Interviewer: What stands out at this site on the target, a universal stress protein from Pseudomonadota?

Designer: A tyrosine on a helix, with glutamates along one side and a hydrophobic patch on the other. All structures and outcomes here are computed predictions, not measurements.

Interviewer: The target's sequence is: MLILLVAVDGSAYSDRALGYAMARVANSREAVELRLLNVQLPLGGVNVKLFISAESQQEYSREQGLEVLAASRERLAQAGIACQHHIGVGDPGQVIADYARSTGCAEVIMGTQGRGALAGAVMGSVAQKVVNLSPVPVVLVK

The starting nanobody is: QVQLVESGGGLVQAEGSLRLSCLVSGDILIFLFVGWYRQAPGKQREFVARINFSGGTIYADSVRGRFTISKDNSKKTLYLQMGSLQPEDTAVYYCRLLGSKYYWGQGTQVTVSS

Computed backbone of the complex, before any changes:
């Protein structure tokens, strides 16, 4: 059983990364499990922490993450590909690397860039950090 | 007290456009806009678009590329620009925000004729 971690942020880059992972499932003779990960930034600001409970902040982040993953989960379901998903909160590069470590996945699959892509950039800051921190091979998809 | 006042709904022909607005009024000090949701007759309320505290946006797959969510913090207003409208977009549209608790608007009807 191979576990492949796919980081999804709703960008076209992560959509192409998911397509790559789906092709890996279709072409693999081994059983492959996909795990989708979305990372939400912590809610910032002192005012938020004073006026919005920690429980509500967690629910807000979970709902947002599920909404980001919804299209990807539907795409996998339509292809008949079972998956698990997780929504983490924190610095995306760190959370992706930590989740890869804790789940024992064989590879991390992600886009070369994400939602904040800069014109002319070769590789986004999250991808750079994941490559630096990941305990397993990282596949960067253009 | 807090009120979410949606406006901009109505009847439009397929391929047409509408712009929804959601004005936040009342005694509310701190809030986060959540986004727009819709409910067609006989169906469950579904997610349409969300805008996060940093301005990043998320769309349901069914509306991606056709709808644009935005906000104007100075006017306490959330917007949904809807283009290339189709009959399946017919629904009551609700805005949602998070203050001390979640708040919903009363909804505005959007009807798209074929």
């Amino acid at each position: 059983m191979l576990i492949l971690l796919v980081a999804v942020d709703g960008s076209a880059y992560s959509d192409r990364a998911l397509g790559y992972a789906m092709a890996r499932v279709a072409n693999s003779r081994e059983a492959v499990e996909l795990r989708l990960l979305n990372v939400q930034l912590p809610l910032g600001g002192v005012n938020v922490k004073l006026f919005i409970s920690a429980e509500s902040q967690q629910e807000y982040s979970r709902e947002q993450g599920l909404e980001v993953l919804a299209a990807s989960r539907e795409r996998l379901a339509q292809a008949g590909i079972a998956c698990q998903h997780h929504i983490g909160v924190g610095d995306p590069g760190q959370v992706i690397a930590d989740y890869a470590r804790s789940t024992g996945c064989a590879e991390v699959i992600m886009g070369t860039q994400g939602r904040g892509a800069l014109a002319g950039a070769v590789m986004g800051s999250v991808a750079q950090k994941v490559v630096n921190l990941s305990p397993v091979p990282v596949v960067l998809v253009k | 007290q807090v009120q979410l006042v949606e406006s901009g709904g109505g009847l439009v022909q397929a391929e047409g456009s509408l712009r929804l607005s959601c004005l936040v009024s009342g005694d509310i000090l701190i809030f986060l806009f959540v986004g727009w949701y819709r409910q067609a007759p006989g169906k469950q309320r579904e997610f349409v678009a969300r805008i996060n505290f940093s301005g990043g946006t998320i769309y349901a797959d069914s509306v991606r590329g056709r709808f644009t969510i935005s906000k104007d913090n100075s006017k306490k207003t959330l917007y949904l620009q809807m283009g290339s409208l189709q009959p399946e977009d017919t629904a009551v549209y609700y805005c949602r925000l998070l203050g001390s608790k979640y708040y919903w608007g009363q909804g505005t009807q959007v009807t798209v004729s074929s």

Numbering runs sequentially along each chain, without an antibody scheme. The first round is Asn52Arg + Ile58Val, in CDR2. Binder Asn52 grazes target Tyr60 and Gln64, while Ile58 rests against target Gln64, Glu67 and Val68. What happens?

Designer: It ranks lower than the start, with no reliable binding pose predicted. Arginine may crowd a tight spot, or the shorter valine may lose its reach to the helix.

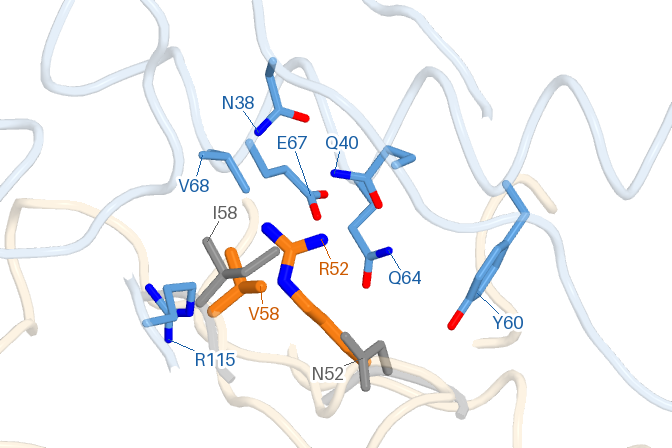
Ile58Val + Asn52Arg laid onto the earlier pose near target Tyr60, Gln64, Glu67 and Val68, with old side chains gray, new ones orange and target residues blue. Only one of the repeated predictions is pictured each time, with dashes for its possible hydrogen bonds; a bond that most other predictions lack is treated as absent in the text.

Interviewer: Next is Arg50His + Phe53Val, also in CDR2. Binder Arg50 forms salt bridges with target Glu63 and Glu67 and touches Gln64. Phe53 covers target Pro42 and Leu43.

Designer: Predicted binding is reduced, and the pose is uncertain. Histidine is shorter than arginine and mostly neutral, so it probably cannot keep those bridges. Valine also offers less hydrophobic surface.

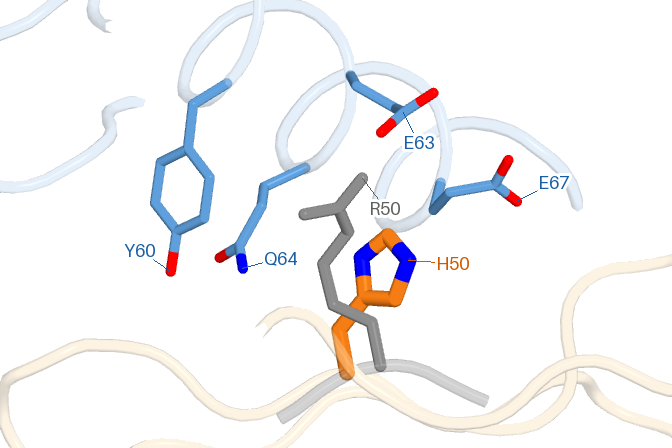
Arg50His beside target Glu63, Gln64 and Glu67.

Interviewer: What about Ile30Tyr + Thr57Pro + Arg96Thr? In CDR1, Ile30 meets target Asn47 and Phe51. Thr57 has a backbone hydrogen bond to target Arg115, and CDR3's Arg96 pairs with target Glu63.

Designer: That ranks far lower, without a dependable pose. Losing a positive charge beside the glutamates is a plausible cause, though tyrosine's bulk or proline's rigid backbone could also contribute.

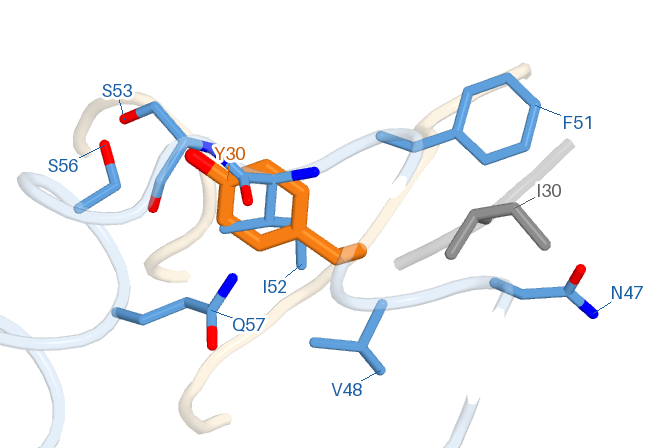
Ile30Tyr laid onto the earlier pose near target Asn47, Phe51 and Ile52.

Interviewer: Then Leu32Ile + Asn52Trp + Thr57Trp. CDR1's Leu32 nestles against target Leu43 and Ile52. Binder Asn52 and Thr57 have their starting contacts.

Designer: Predicted binding is greatly reduced, and no clear placement emerges. The tryptophans may be too large for CDR2, and isoleucine, branching closer to the backbone, may fit the hydrophobic patch less well.

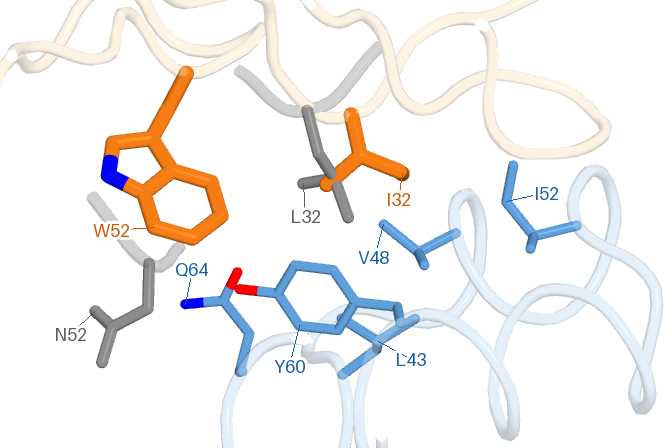
Leu32Ile + Asn52Trp near target Leu43, Ile52, Tyr60 and Gln64.

Interviewer: Now Arg50Asn + Leu98Phe + Tyr102Gly. Arg50 bridges the glutamates. In CDR3, Leu98 touches target Ile52 and Tyr60, while Tyr102 leans on target Glu59 and hydrogen bonds to Tyr60's backbone.

Designer: It ranks far below the start, with the pose unresolved. It removes a charge, enlarges a contact residue and deletes a side chain together, so no single cause can be picked out.

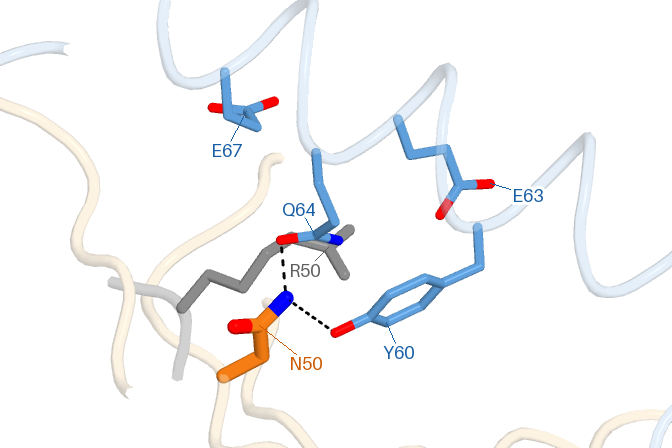
Arg50Asn beside target Glu63, Gln64 and Glu67.

Interviewer: And Asn52Gly + Tyr102Ala, replacing the asparagine that brushes target Tyr60 and Gln64 and the tyrosine against target Glu59?

Designer: Predicted binding is much reduced, with no trustworthy pose. Alanine probably leaves too little side chain against the helix, and glycine may loosen CDR2.

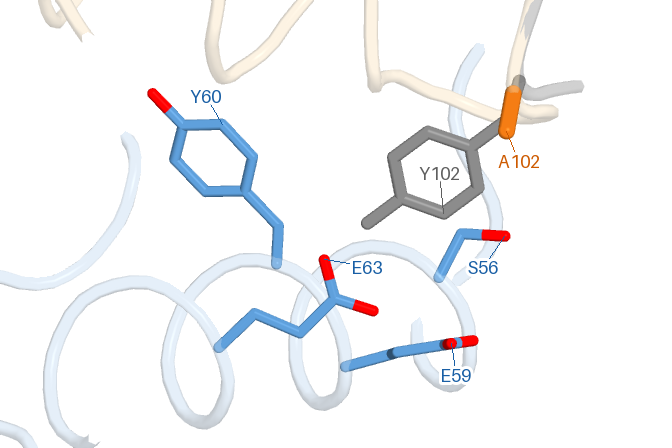
Tyr102Ala laid onto the earlier pose near target Ser56, Glu59 and Tyr60.

Interviewer: The next round is Phe33Arg + Tyr102Ala. CDR1's Phe33 only skims target Tyr60, and Tyr102 lies against target Glu59.

Designer: This ranks far lower too, and its placement is uncertain. Sharing Tyr102Ala with the previous round makes the alanine a suspect, but neither substitution appears alone.

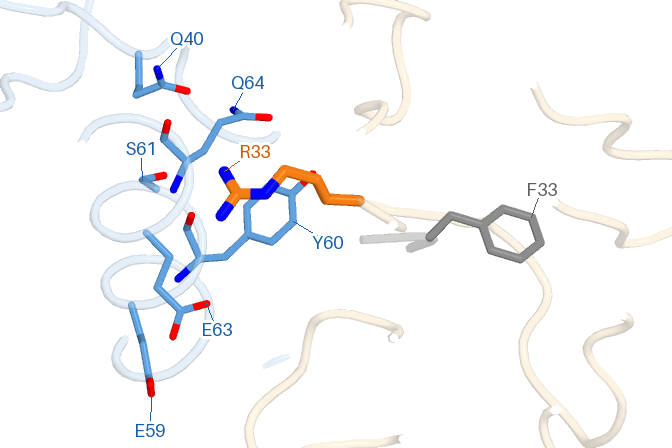
Phe33Arg laid onto the earlier pose near target Tyr60, Glu63 and Gln64.

Interviewer: How about Arg96Ile + Tyr102Trp, changing target Glu63's salt bridge partner and the ring against target Glu59?

Designer: Predicted binding is sharply reduced, with no settled pose. Isoleucine cannot pair with a glutamate, and tryptophan may be too broad for its place.

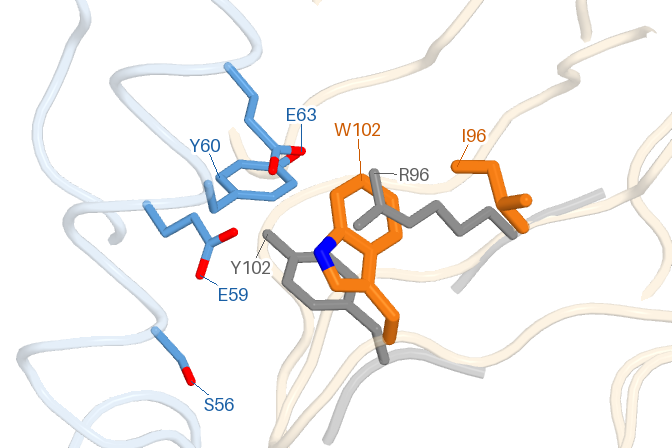
Tyr102Trp + Arg96Ile laid onto the earlier pose near target Glu59, Tyr60 and Glu63.

Interviewer: Next, Phe53His + Leu98Pro. Binder Phe53 covers target Pro42 and Leu43, and Leu98 meets target Ile52 and Tyr60.

Designer: The variant ranks lower and cannot be placed with confidence. Histidine is more polar than the ring it replaces, while proline shortens a hydrophobic contact and could distort CDR3.

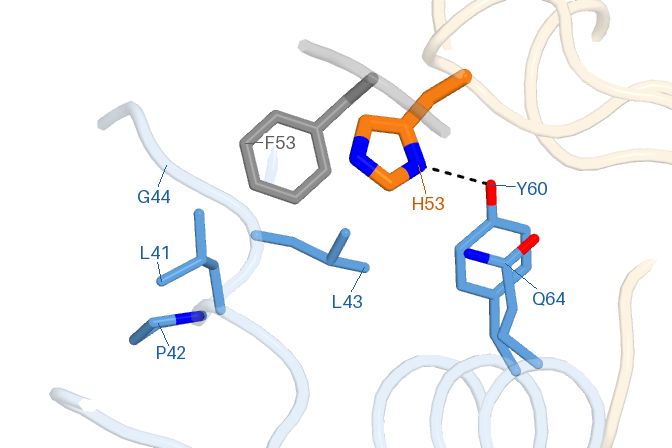
Phe53His beside target Pro42 and Leu43.

Interviewer: Then Ile58Lys + Leu98Phe. Binder Ile58 sits against target Gln64, Glu67 and Val68, with Leu98 still against Ile52 and Tyr60.

Designer: It ranks far lower, again lacking a reliable pose. Lysine might seem to suit target Glu67, but any benefit is hidden here. Both variants with Leu98Phe fare badly, hinting that a ring crowds that spot. The start remains the best design so far.

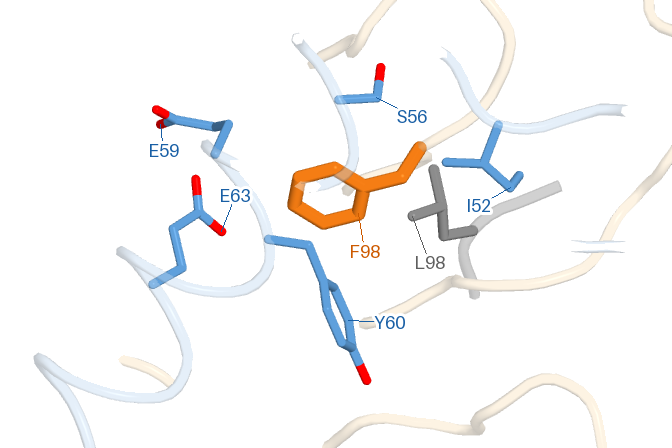
Leu98Phe near target Ile52, Glu59 and Tyr60.

Interviewer: What of Ser100Asn + Tyr102Ile, both in CDR3? Ser100 hardly reaches target Phe51, and Tyr102 contacts target Glu59 and Tyr60's backbone.

Designer: Predicted binding is improved, making this the best design so far. The pose shifts. Asn100 makes a backbone-to-backbone hydrogen bond with target Phe51, and Ile102 lies along target Glu55, Ser56 and Glu59. Binder Ile30 gains target Ile52, and Phe33 settles against Tyr60 and Gln64, while binder Val34 and Phe47 lose their contacts. A medium-sized hydrophobic side chain at 102 may let CDR3 seat better, though the substitutions share the credit.

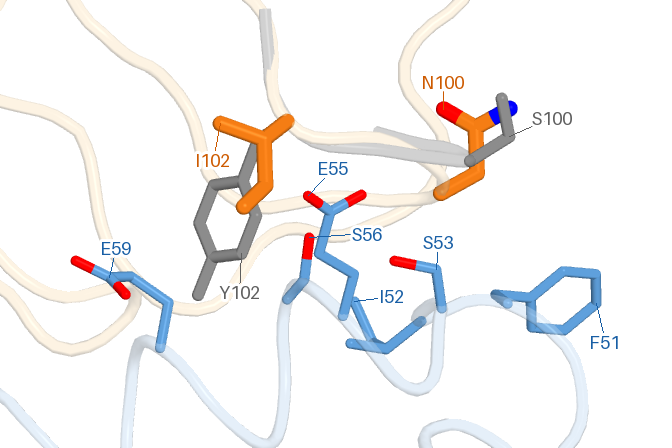
Tyr102Ile + Ser100Asn, with the old binder laid onto the new pose, near target Phe51, Glu55, Ser56 and Glu59.

Interviewer: On that design comes Phe31Leu + Arg96Tyr. CDR1's Phe31 grazes target Ile52, and Arg96 now bridges target Glu59 and Glu63.

Designer: It ranks far lower, and the pose becomes uncertain. Every variant replacing Arg96 has fared badly, always alongside other substitutions, which suggests its charge matters.

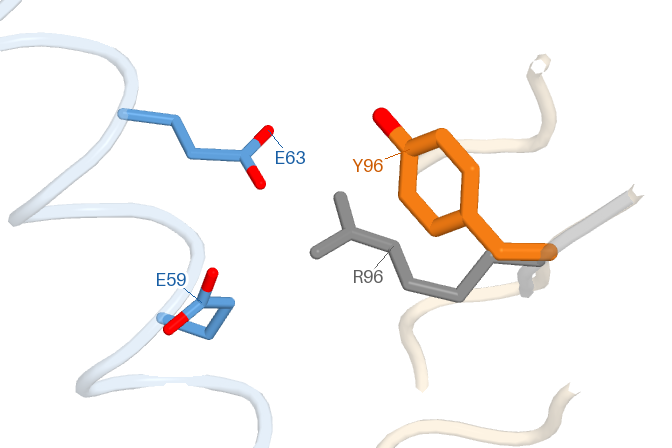
Arg96Tyr laid onto the earlier pose beside target Glu59 and Glu63.

Interviewer: Next is Ile30Val + Leu32Phe + Ile102Val. Ile30 touches target Asn47, Phe51 and Ile52. Leu32 meets target Leu43, Ile52, Gln57 and Tyr60, and Ile102 meets target Glu55, Ser56 and Glu59.

Designer: Predicted binding is reduced. Val30 keeps only Phe51, Val102 only Glu55, and Phe32 trades its contacts for Asn47. Binder Phe33 picks up target Leu43 and Ile52, but apparently cannot compensate. The ring at 32 may not fit leucine's niche, and valine at 102 seems too short.

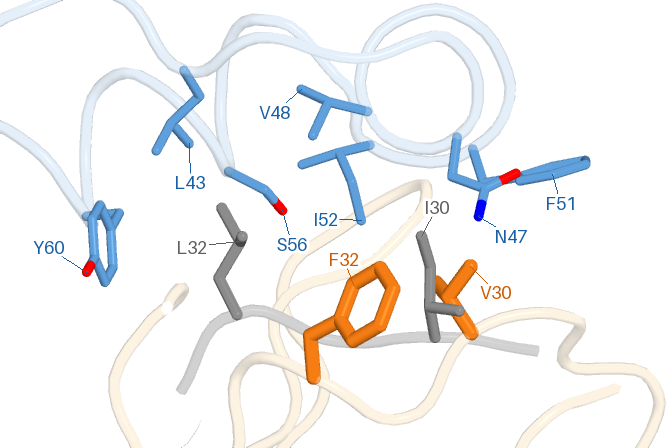
Ile30Val + Leu32Phe near target Leu43, Asn47, Phe51, Ile52 and Tyr60.

Interviewer: And Phe31Met + Phe33Leu? Binder Phe31 is at the fringe of target Ile52, while Phe33 rests on target Tyr60 and Gln64.

Designer: It ranks below the best design so far. Met31 finds no lasting contact, and Leu33 touches target Tyr60 and Glu63. Binder Ile30 loses target Asn47, and Leu32 loses Leu43. Removing the rings may unsettle CDR1, and leucine offers Glu63 no charge partner.

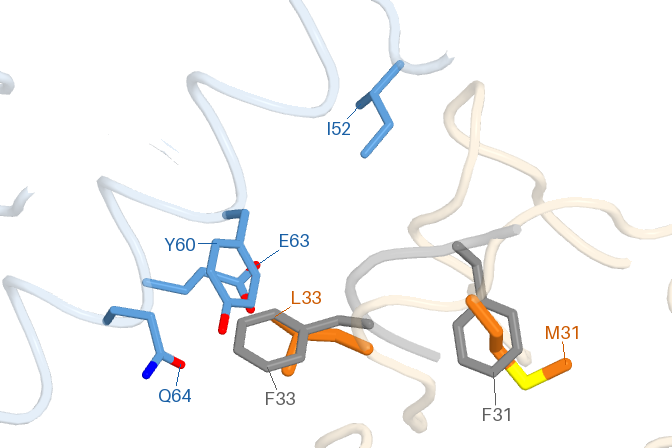
Phe33Leu + Phe31Met near target Ile52, Tyr60, Glu63 and Gln64.

Interviewer: Now Phe33Arg + Val34Met + Leu98Ile. Phe33 meets target Tyr60 and Gln64, Val34 has no persistent contact, and Leu98 lies against target Glu59 and Tyr60.

Designer: This ranks higher and is carried forward. Arg33 stays against Tyr60, forms salt bridges with target Glu63 and Glu67, and hydrogen bonds to Gln64. Met34 makes no regular contact, Ile98 touches target Ser56, and CDR3's backbone bonds rearrange, with Asn100 switching from target Phe51 to Ser53.

Arginine is the likeliest contributor, since its stem can lie against a ring while its tip reaches the acids. It isn't isolated, though. Its earlier poor showing came with Ala102 in the starting design, so context probably matters.

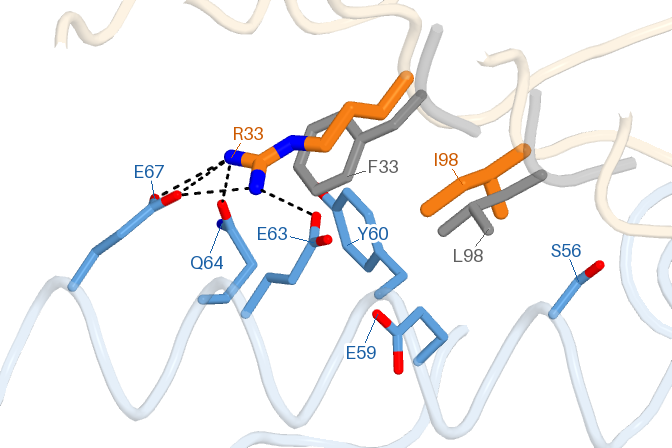
Phe33Arg + Leu98Ile near target Ser56, Tyr60, Glu63, Gln64 and Glu67.

Interviewer: Then Ile30Ser + Ile98Leu. Binder Ile30 touches target Asn47, Phe51 and Ile52, and Ile98 touches target Ser56.

Designer: Predicted binding is improved, and both substitutions stay. Ser30 keeps only Phe51, while Leu98 returns to target Glu59 and Tyr60. CDR3 regains backbone hydrogen bonds from Gly99 to target Ser53, Asn100 to Phe51, and Lys101 to Ser56. Leucine's shape may seat the loop better. The contacts don't explain any benefit from serine.

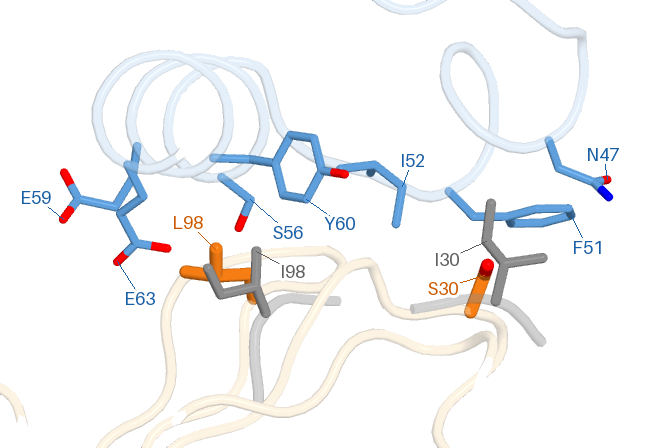
Ile98Leu + Ile30Ser near target Phe51, Ser56, Glu59 and Tyr60.

Interviewer: Which design is best overall?

Designer: That one, carrying Ile30Ser + Phe33Arg + Val34Met + Ser100Asn + Tyr102Ile. It ranks far higher than the start, and its predicted interface is confident. Its sequence is: QVQLVESGGGLVQAEGSLRLSCLVSGDILSFLRMGWYRQAPGKQREFVARINFSGGTIYADSVRGRFTISKDNSKKTLYLQMGSLQPEDTAVYYCRLLGNKIYWGQGTQVTVSS

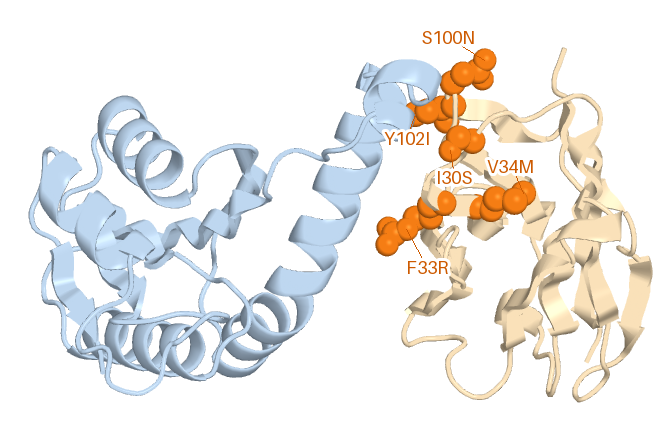
The whole final complex, with the target pale blue, the binder pale orange and side chains that differ from the start as orange spheres.

Interviewer: So what does this target want from a binder?

Designer: The predictions favor long, positive side chains facing its acidic helix. Binder Arg33 and Arg50 pair with target Glu63 and Glu67, and Arg96 with Glu59 and Glu63. Beside them, they favor medium-sized hydrophobic residues: Leu32 against target Leu43, Ile52 and Tyr60, Leu98 against Glu59 and Tyr60, and Ile102 along Glu55, Ser56 and Glu59. Binder residues 99 to 101 supply backbone hydrogen bonds to target Phe51, Ser53 and Ser56, while position 30 can be small.

They argue against removing the binder's arginines at 50 or 96, putting rings at 32 or 98, placing proline at 57 or 98, and making 102 tiny or very bulky. Since substitutions always come in groups here, each preference is an inference.